Fitting a nanobody to a Vibrionaceae pilin

The nanobody in this study covered a patch of a Vibrionaceae pilin made mostly of beta strands and the loops between them. The surface mixed glutamates, glutamines and serines with a few aliphatic side chains and a tryptophan. All structures and binding effects described here came from computation, not experiment.

Target sequence: MNEWKKGLVLFSAMLSPLAMADWQVDVNFEIDRAGKHQRAQSSVSLIPGEETILFENSQQHGVLIGKAELLEVTADEVKISLLIQEQCSDGKWRTIMSPVVQAGLNAPTSIECANTQRDELASLKVEITSV

Starting nanobody: QVQLQESGGGLVQAGGSLRLSCAASGSISSFIIVGWYRQAPGKQRELVAHSLSLGTDGYADSVKGRFTISRDNAKNTVYLQMNSLKPEDTAVYYCNANDTRRIPPPDDYWGQGTQVTVSS

Here is the predicted structure of the unmutated complex.
Amino acid sequence: MNEWKKGLVLFSAMLSPLAMADWQVDVNFEIDRAGKHQRAQSSVSLIPGEETILFENSQQHGVLIGKAELLEVTADEVKISLLIQEQCSDGKWRTIMSPVVQAGLNAPTSIECANTQRDELASLKVEITSV
Amino acid sequence: QVQLQESGGGLVQAGGSLRLSCAASGSISSFIIVGWYRQAPGKQRELVAHSLSLGTDGYADSVKGRFTISRDNAKNTVYLQMNSLKPEDTAVYYCNANDTRRIPPPDDYWGQGTQVTVSS
């Protein structure tokens, strides 16, 4: 029996639980730019087909936000869409990375993205588990 | 589409208070991230305060302890209570609202701005 104890599940349009696995994503995001290092970490439950906020980090100069949507699930693999964005200090939005990943369950996947014009290196580590 | 309208700006003496309001018109179920920004002449627009979807509020260091952001969801309105105003707070203040639940990048909505002038 899958557990659904999150507040997000309580306000969804779902009428009854099915005997389905819960999906949990663990993320570690790091970005280095001009010698300044920023991190965001979270562990959240996913519902297939629903966009979920992974993290919202408020900083003096803006917001770093991560989002995910579980697109497909098979016996041993998942397909997940990830989006890492920031709202900069002037209020403009920028996408840092937006990968679509097909990964095995319980297997960490790492994605790196460099922006040499901004002196920027971003790293995203993702692991999906069923519970 | 959502339109944002600021009000409550004006001329105030240093040490005084103002309350800015930002009313949303149009159909939106909720703001996800809302914020107040300001732009002084010759400067870039800068974050003043924001309220995130999980209820966390954040402030620029220059206004922390003096300004308070709040929401009234029943009225689709965001407020900025500005106390202990200083001449360096003089700027046009803009309201910003974002629905970050969408992929691709979020729709962002901006008001037209309200002038705040703080005299010494």

Residues are numbered sequentially along each chain, without an antibody numbering scheme. Each step altered the nanobody and was compared with the baseline, the best design up to that point. Substitutions were kept only when the variant ranked higher.

The first step put phenylalanine in place of Leu52, glutamate in place of Asn98 and serine in place of Pro105. On the target, Leu52 had rested against Glu56, Ser58 and Val63, Asn98 had hydrogen-bonded to Trp93, and Pro105 had grazed Gln85. The variant ranked far lower. It had no reliable binding pose, and the loss could not be assigned to any one substitution.

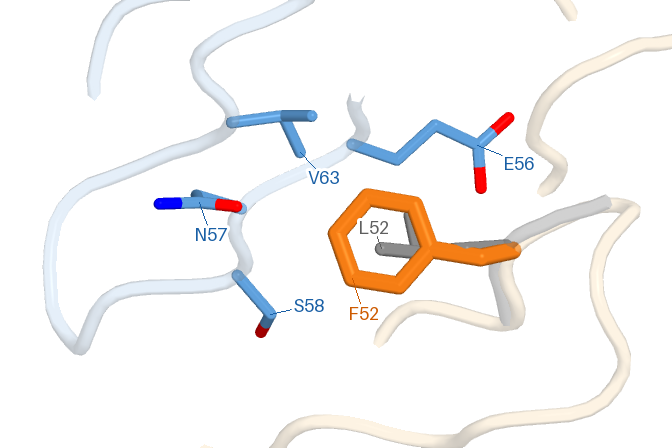
Phenylalanine (orange) in place of Leu52 (gray), laid onto the baseline's pose beside the target's Glu56, Ser58 and Val63 (blue). These views use one predicted model apiece and draw its polar contacts as dashes; a bond that most other predictions lack is treated as absent in the text.

Next came threonine alone in place of Leu52, the CDR2 residue lying against the target's Glu56, Ser58 and Val63. Predicted affinity was lower. Threonine hydrogen-bonded to Glu56 but no longer packed against the other two, suggesting that a polar bond was a poor trade for leucine's nonpolar reach.

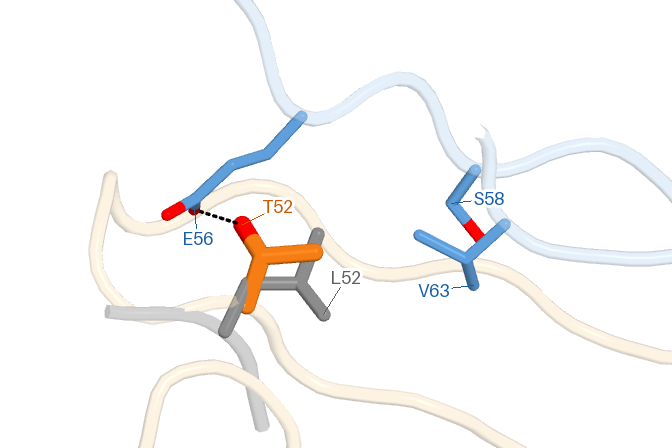
Threonine in place of Leu52, with the target's Glu56, Ser58 and Val63.

Step three tried glycine in place of Pro104, a CDR3 residue with no lasting target contact. The predicted effect was positive, and this became the baseline. Glycine's backbone hydrogen-bonded to the target's Gln85, while the binder's Asn98 gained a bond to Gln87 and its Ile103 a backbone bond to Glu51. Removing proline's ring frees a backbone NH and adds flexibility, which may have let the loop settle onto the target.

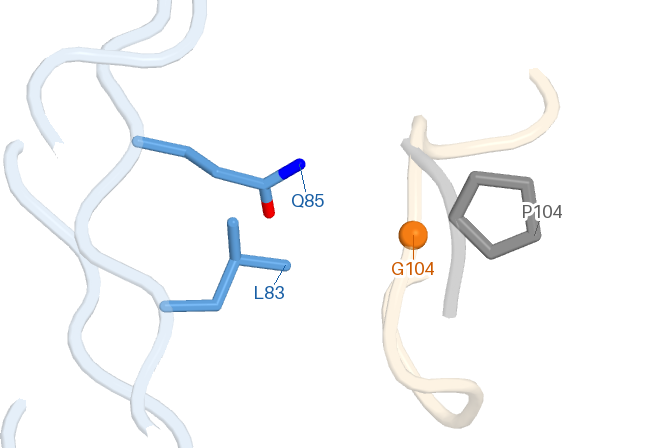
Glycine in place of Pro104, with the target's Leu83 and Gln85.

Further along CDR3, tyrosine went in place of Asp108, which had only brushed the target's Gly91 and Trp93. This design was predicted to bind worse. Tyrosine packed against Trp93, but the binder's Ile33 lost its contact there and its Arg45 lost a bond to the backbone of the target's Asp90. The large ring may have displaced its neighbors.

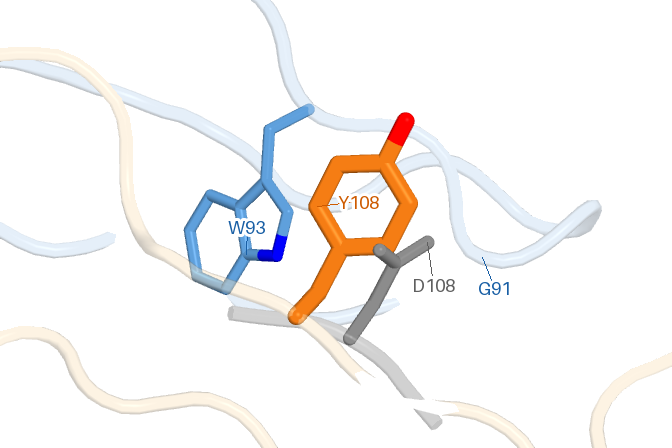
Tyrosine in place of Asp108, with the target's Gly91 and Trp93.

Step five placed lysine in place of Ile33, a CDR1 residue nestled against the target's Val63 and Trp93. Predicted affinity was far lower, and no dependable pose emerged. Burying a charge against these nonpolar side chains was probably costly.

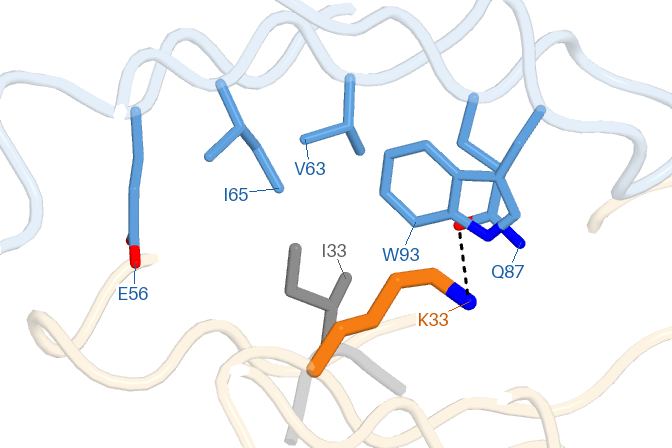
Lysine in place of Ile33, with the target's Val63, Ile65 and Trp93.

Then came aspartate in place of Asn98, which hydrogen-bonded to the target's Gln87 and Trp93 and packed against the latter. The variant ranked far lower. Its contacts were the same, so they did not explain the drop. Aspartate matches asparagine's shape but is charged and lacks the amide's hydrogen-bond donor, either of which might have mattered.

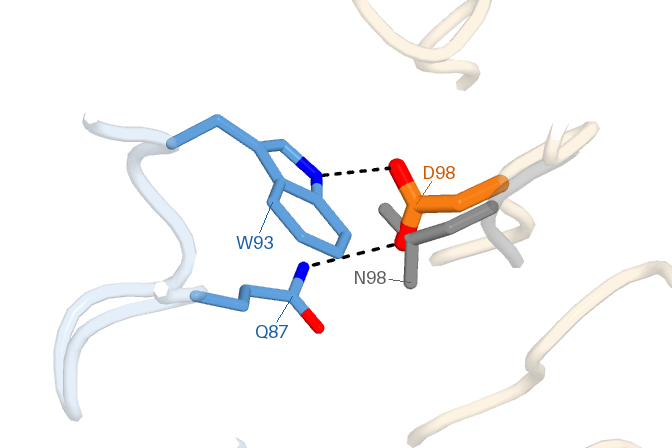
Aspartate in place of Asn98, with the target's Gln87 and Trp93.

Step seven combined leucine in place of Phe31, threonine in place of Leu52 and asparagine in place of Ser53. Phe31 had no stable contact, Leu52 covered the target's Glu56, Ser58 and Val63, and Ser53 bonded to Glu56 through both backbone and side chain. The predicted effect was negative. Leu31 stayed clear of the target, Thr52 packed only on Glu56, and Asn53 hardly reached it. A weaker CDR2 grip was a plausible cause.

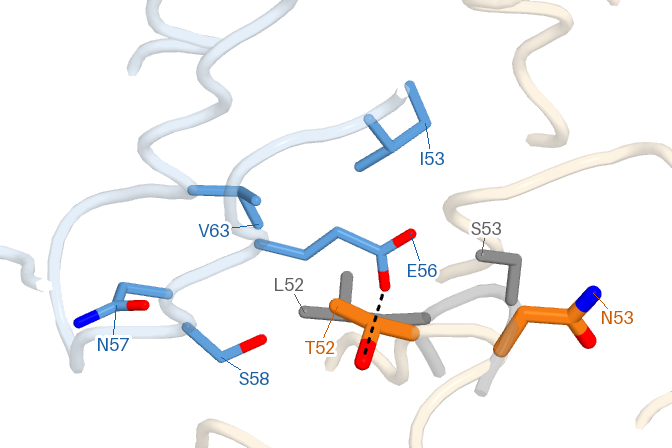
Threonine in place of Leu52 and asparagine in place of Ser53, with the target's Glu56, Ser58 and Val63.

The following step tried isoleucine in place of Asn98, the partner of the target's Gln87 and Trp93. It was predicted to bind far worse, with no trustworthy pose. Isoleucine's side chain cannot hydrogen-bond, and together with the aspartate result this suggested a need for a group both polar and neutral.

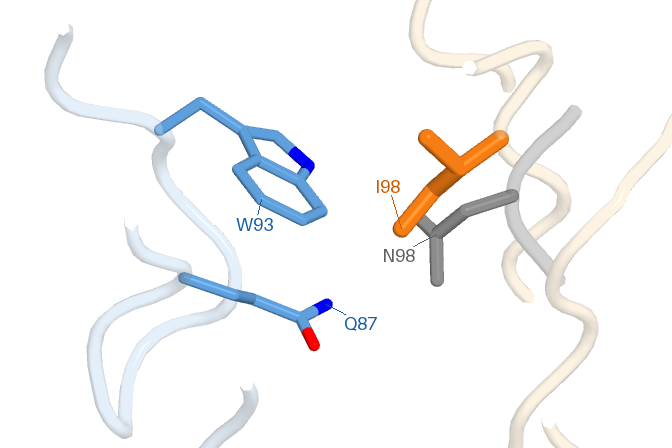
Isoleucine in place of Asn98, with the target's Gln87 and Trp93.

Step nine put isoleucine in place of Leu52, again facing the target's Glu56, Ser58 and Val63. The design ranked lower. All three contacts survived, but the binder's Ser53 lost its side-chain bond to Glu56. Isoleucine, like threonine, branches close to the backbone, a shape that may fit this spot less well.

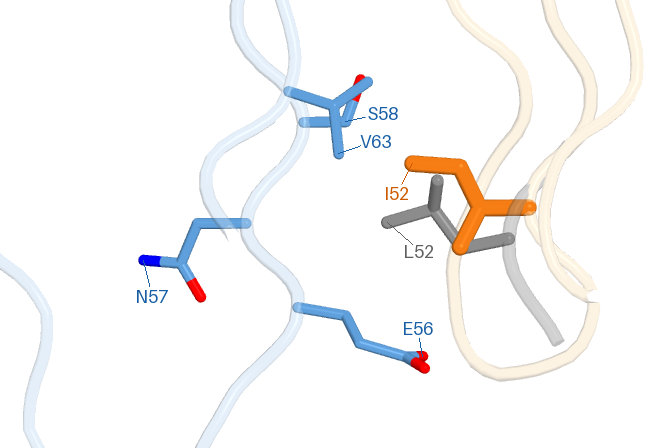
Isoleucine in place of Leu52, with the target's Glu56, Ser58 and Val63.

Also in CDR2, leucine went in place of Thr56, which lightly touched the target's Ser58. Predicted affinity was lower. Leucine made no lasting contact, so the substitution may simply have left a greasy side chain exposed beside a polar surface.

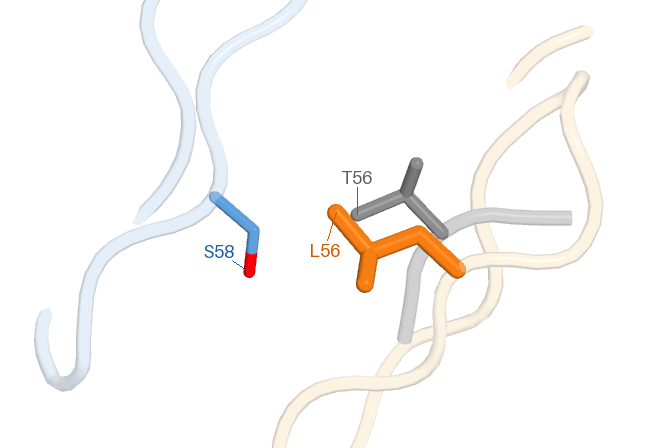
Leucine in place of Thr56, with the target's Ser58.

Step eleven introduced isoleucine in place of Leu54, which skimmed the target's Glu56. The predicted effect was negative. Isoleucine packed against Glu56 and bonded to it through the backbone, gains that left the result unexplained.

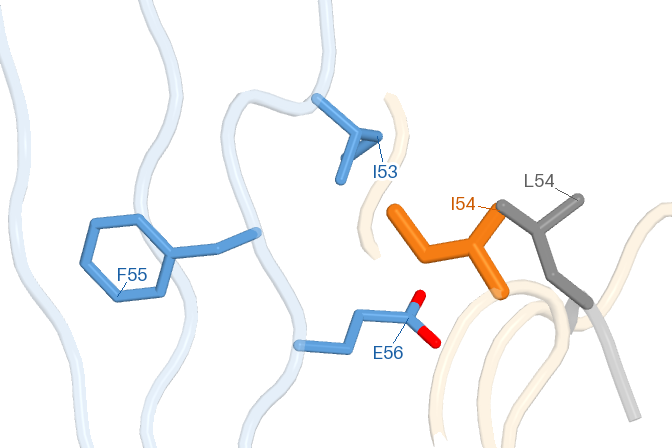
Isoleucine in place of Leu54, with the target's Ile53, Phe55 and Glu56.

Back in CDR3, serine went in place of Pro106, which sat against the target's Gln85 and Trp93. The variant was predicted to bind worse. Serine kept the Trp93 contact and hydrogen-bonded to Gln85, but the binder lost the bonds from its Asn98 to Gln87 and its Gly104 to Gln85. This proline's rigidity may have held the loop in position.

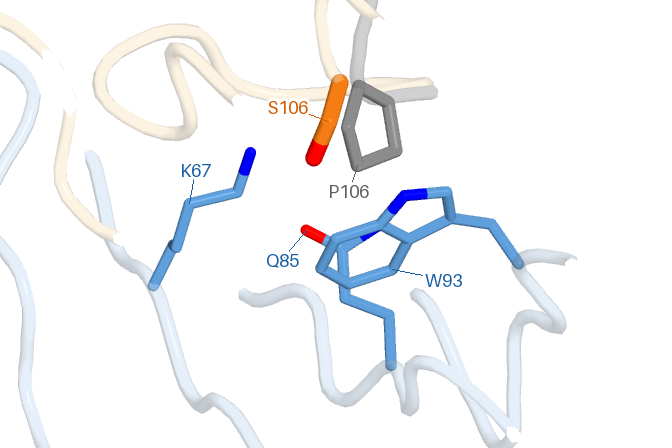
Serine in place of Pro106, with the target's Lys67, Gln85 and Trp93.

Step thirteen brought glutamine in place of Thr56, glycine in place of Arg102 and threonine in place of Asp108. On the target, Thr56 had grazed Ser58, Arg102 had made backbone bonds to Glu51 and Lys67, and Asp108 had brushed Gly91 and Trp93. The trio ranked higher and became the baseline. Gln56 packed against Ser58, Gly102 kept both backbone bonds, and Thr108 only skimmed Trp93. The binder's Leu54 gained contact with the target's Ile53, while its Ile103 lost packing and a bond with Glu51. Arginine's side chain appeared dispensable, but no single substitution could be credited.

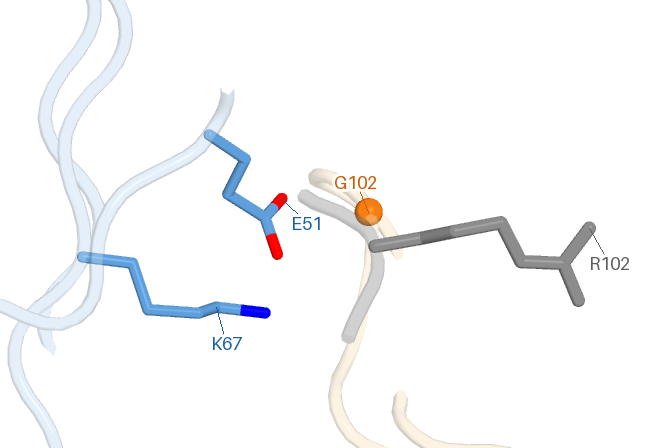
Glycine in place of Arg102, with the target's Glu51 and Lys67.

Another set followed: leucine in place of Ile33, tyrosine in place of Arg101 and arginine in place of Gly104. All three old residues touched the target lightly in this baseline, Ile33 around Ile65 and Trp93, Arg101 at Glu51 and Lys67, and Gly104 at Leu83 and Gln85. Predicted affinity was lower. Leu33 packed against the target's Val63, Gln87 and Trp93, while the other two remained marginal. The binder's Ser53 lost its backbone bond to Glu56, so CDR2 may have shifted, though the responsible substitution was unclear.

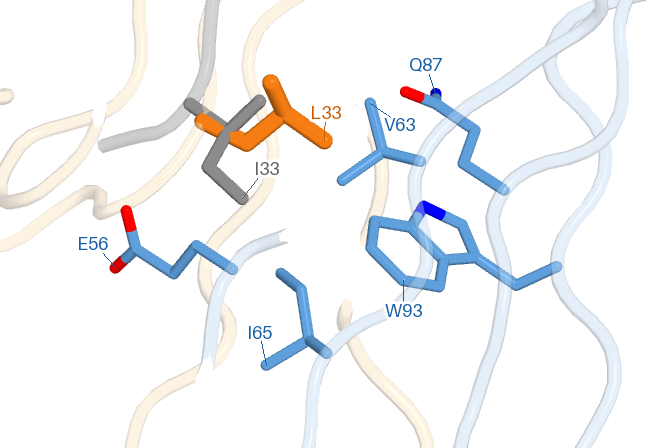
Leucine in place of Ile33, with the target's Val63, Gln87 and Trp93.

Step fifteen tried leucine in place of Ile103, which had only glancing contact with the target's Glu51, Ser81 and Leu83. This design was predicted to bind better and became the baseline. Leucine packed against the target's Lys67 and Leu83. Branching farther from the backbone probably helped it reach Leu83 and the nonpolar stem of the lysine.

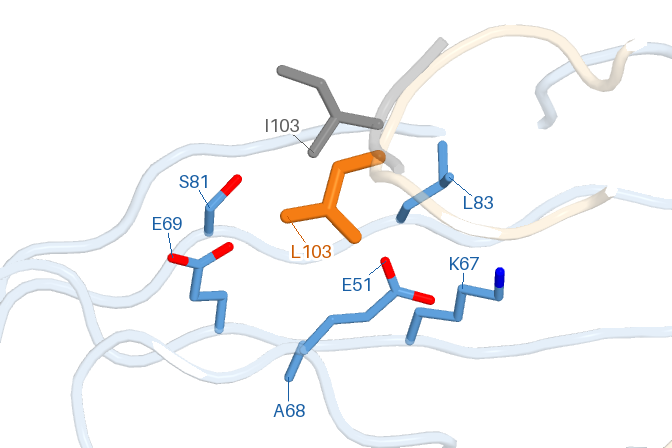
Leucine in place of Ile103, with the target's Glu51, Lys67, Ser81 and Leu83.

Step sixteen combined threonine in place of Leu52, isoleucine in place of Asp99 and leucine in place of Pro105. Leu52 still covered the target's Glu56, Ser58 and Val63, while the other two had no persistent contact. The variant ranked far lower. Thr52 packed only against Glu56, Ile99 found no partner, and Leu105 met the target's Trp93 and Arg94. Framework bonds from the binder's Tyr37 to Gln87 and its Arg45 to Asp90 disappeared, hinting at a wider disturbance than threonine had caused alone.

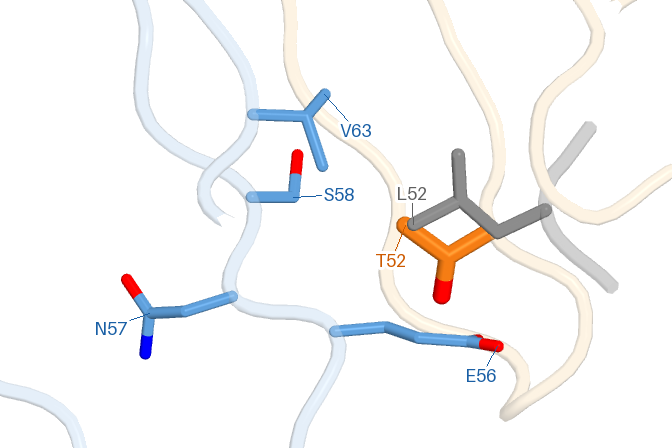
Threonine in place of Leu52, with the target's Glu56, Ser58 and Val63.

The best design was therefore the one from step fifteen, carrying Gln56, Gly102, Leu103, Gly104 and Thr108. It ranked far higher than the starting nanobody and had a confidently predicted interface.

Final nanobody: QVQLQESGGGLVQAGGSLRLSCAASGSISSFIIVGWYRQAPGKQRELVAHSLSLGQDGYADSVKGRFTISRDNAKNTVYLQMNSLKPEDTAVYYCNANDTRGLGPPDTYWGQGTQVTVSS

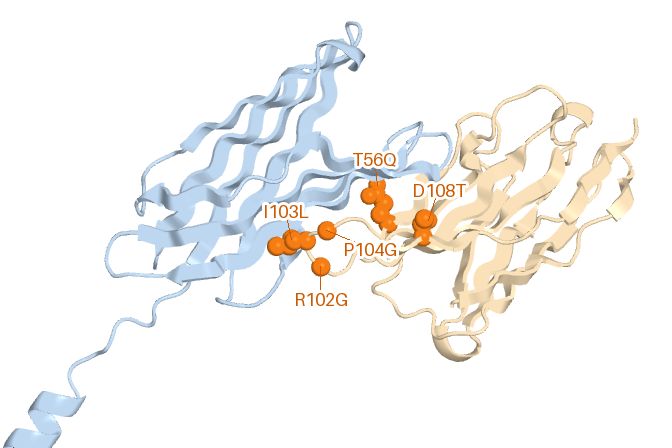
The final complex, with the target in pale blue, the binder in pale orange and side chains that differ from the start as orange spheres.

For this target, the predictions favored a CDR2 with leucine at 52, covering the target's Glu56, Ser58 and Val63, and serine at 53, bonding to Glu56. In CDR3 they favored the neutral amide of Asn98 at the target's Gln87 and Trp93, leucine at 103 against Lys67 and Leu83, flexible glycine at 104 beside Gln85, and rigid proline at 106 against Trp93. Binder position 33 suited a nonpolar residue, and 102 bonded through its backbone. The binder's Tyr37, Arg45, Leu47 and Trp110 held the target's stretch from Gln87 to Gly91, though none was varied.

The predictions disfavored lysine at binder position 33, a charged or nonpolar replacement at 98, beta-branched residues at 52 and 54, leucine at 56 and a bulky ring at 108. New contacts helped little when they came at the expense of existing hydrogen bonds.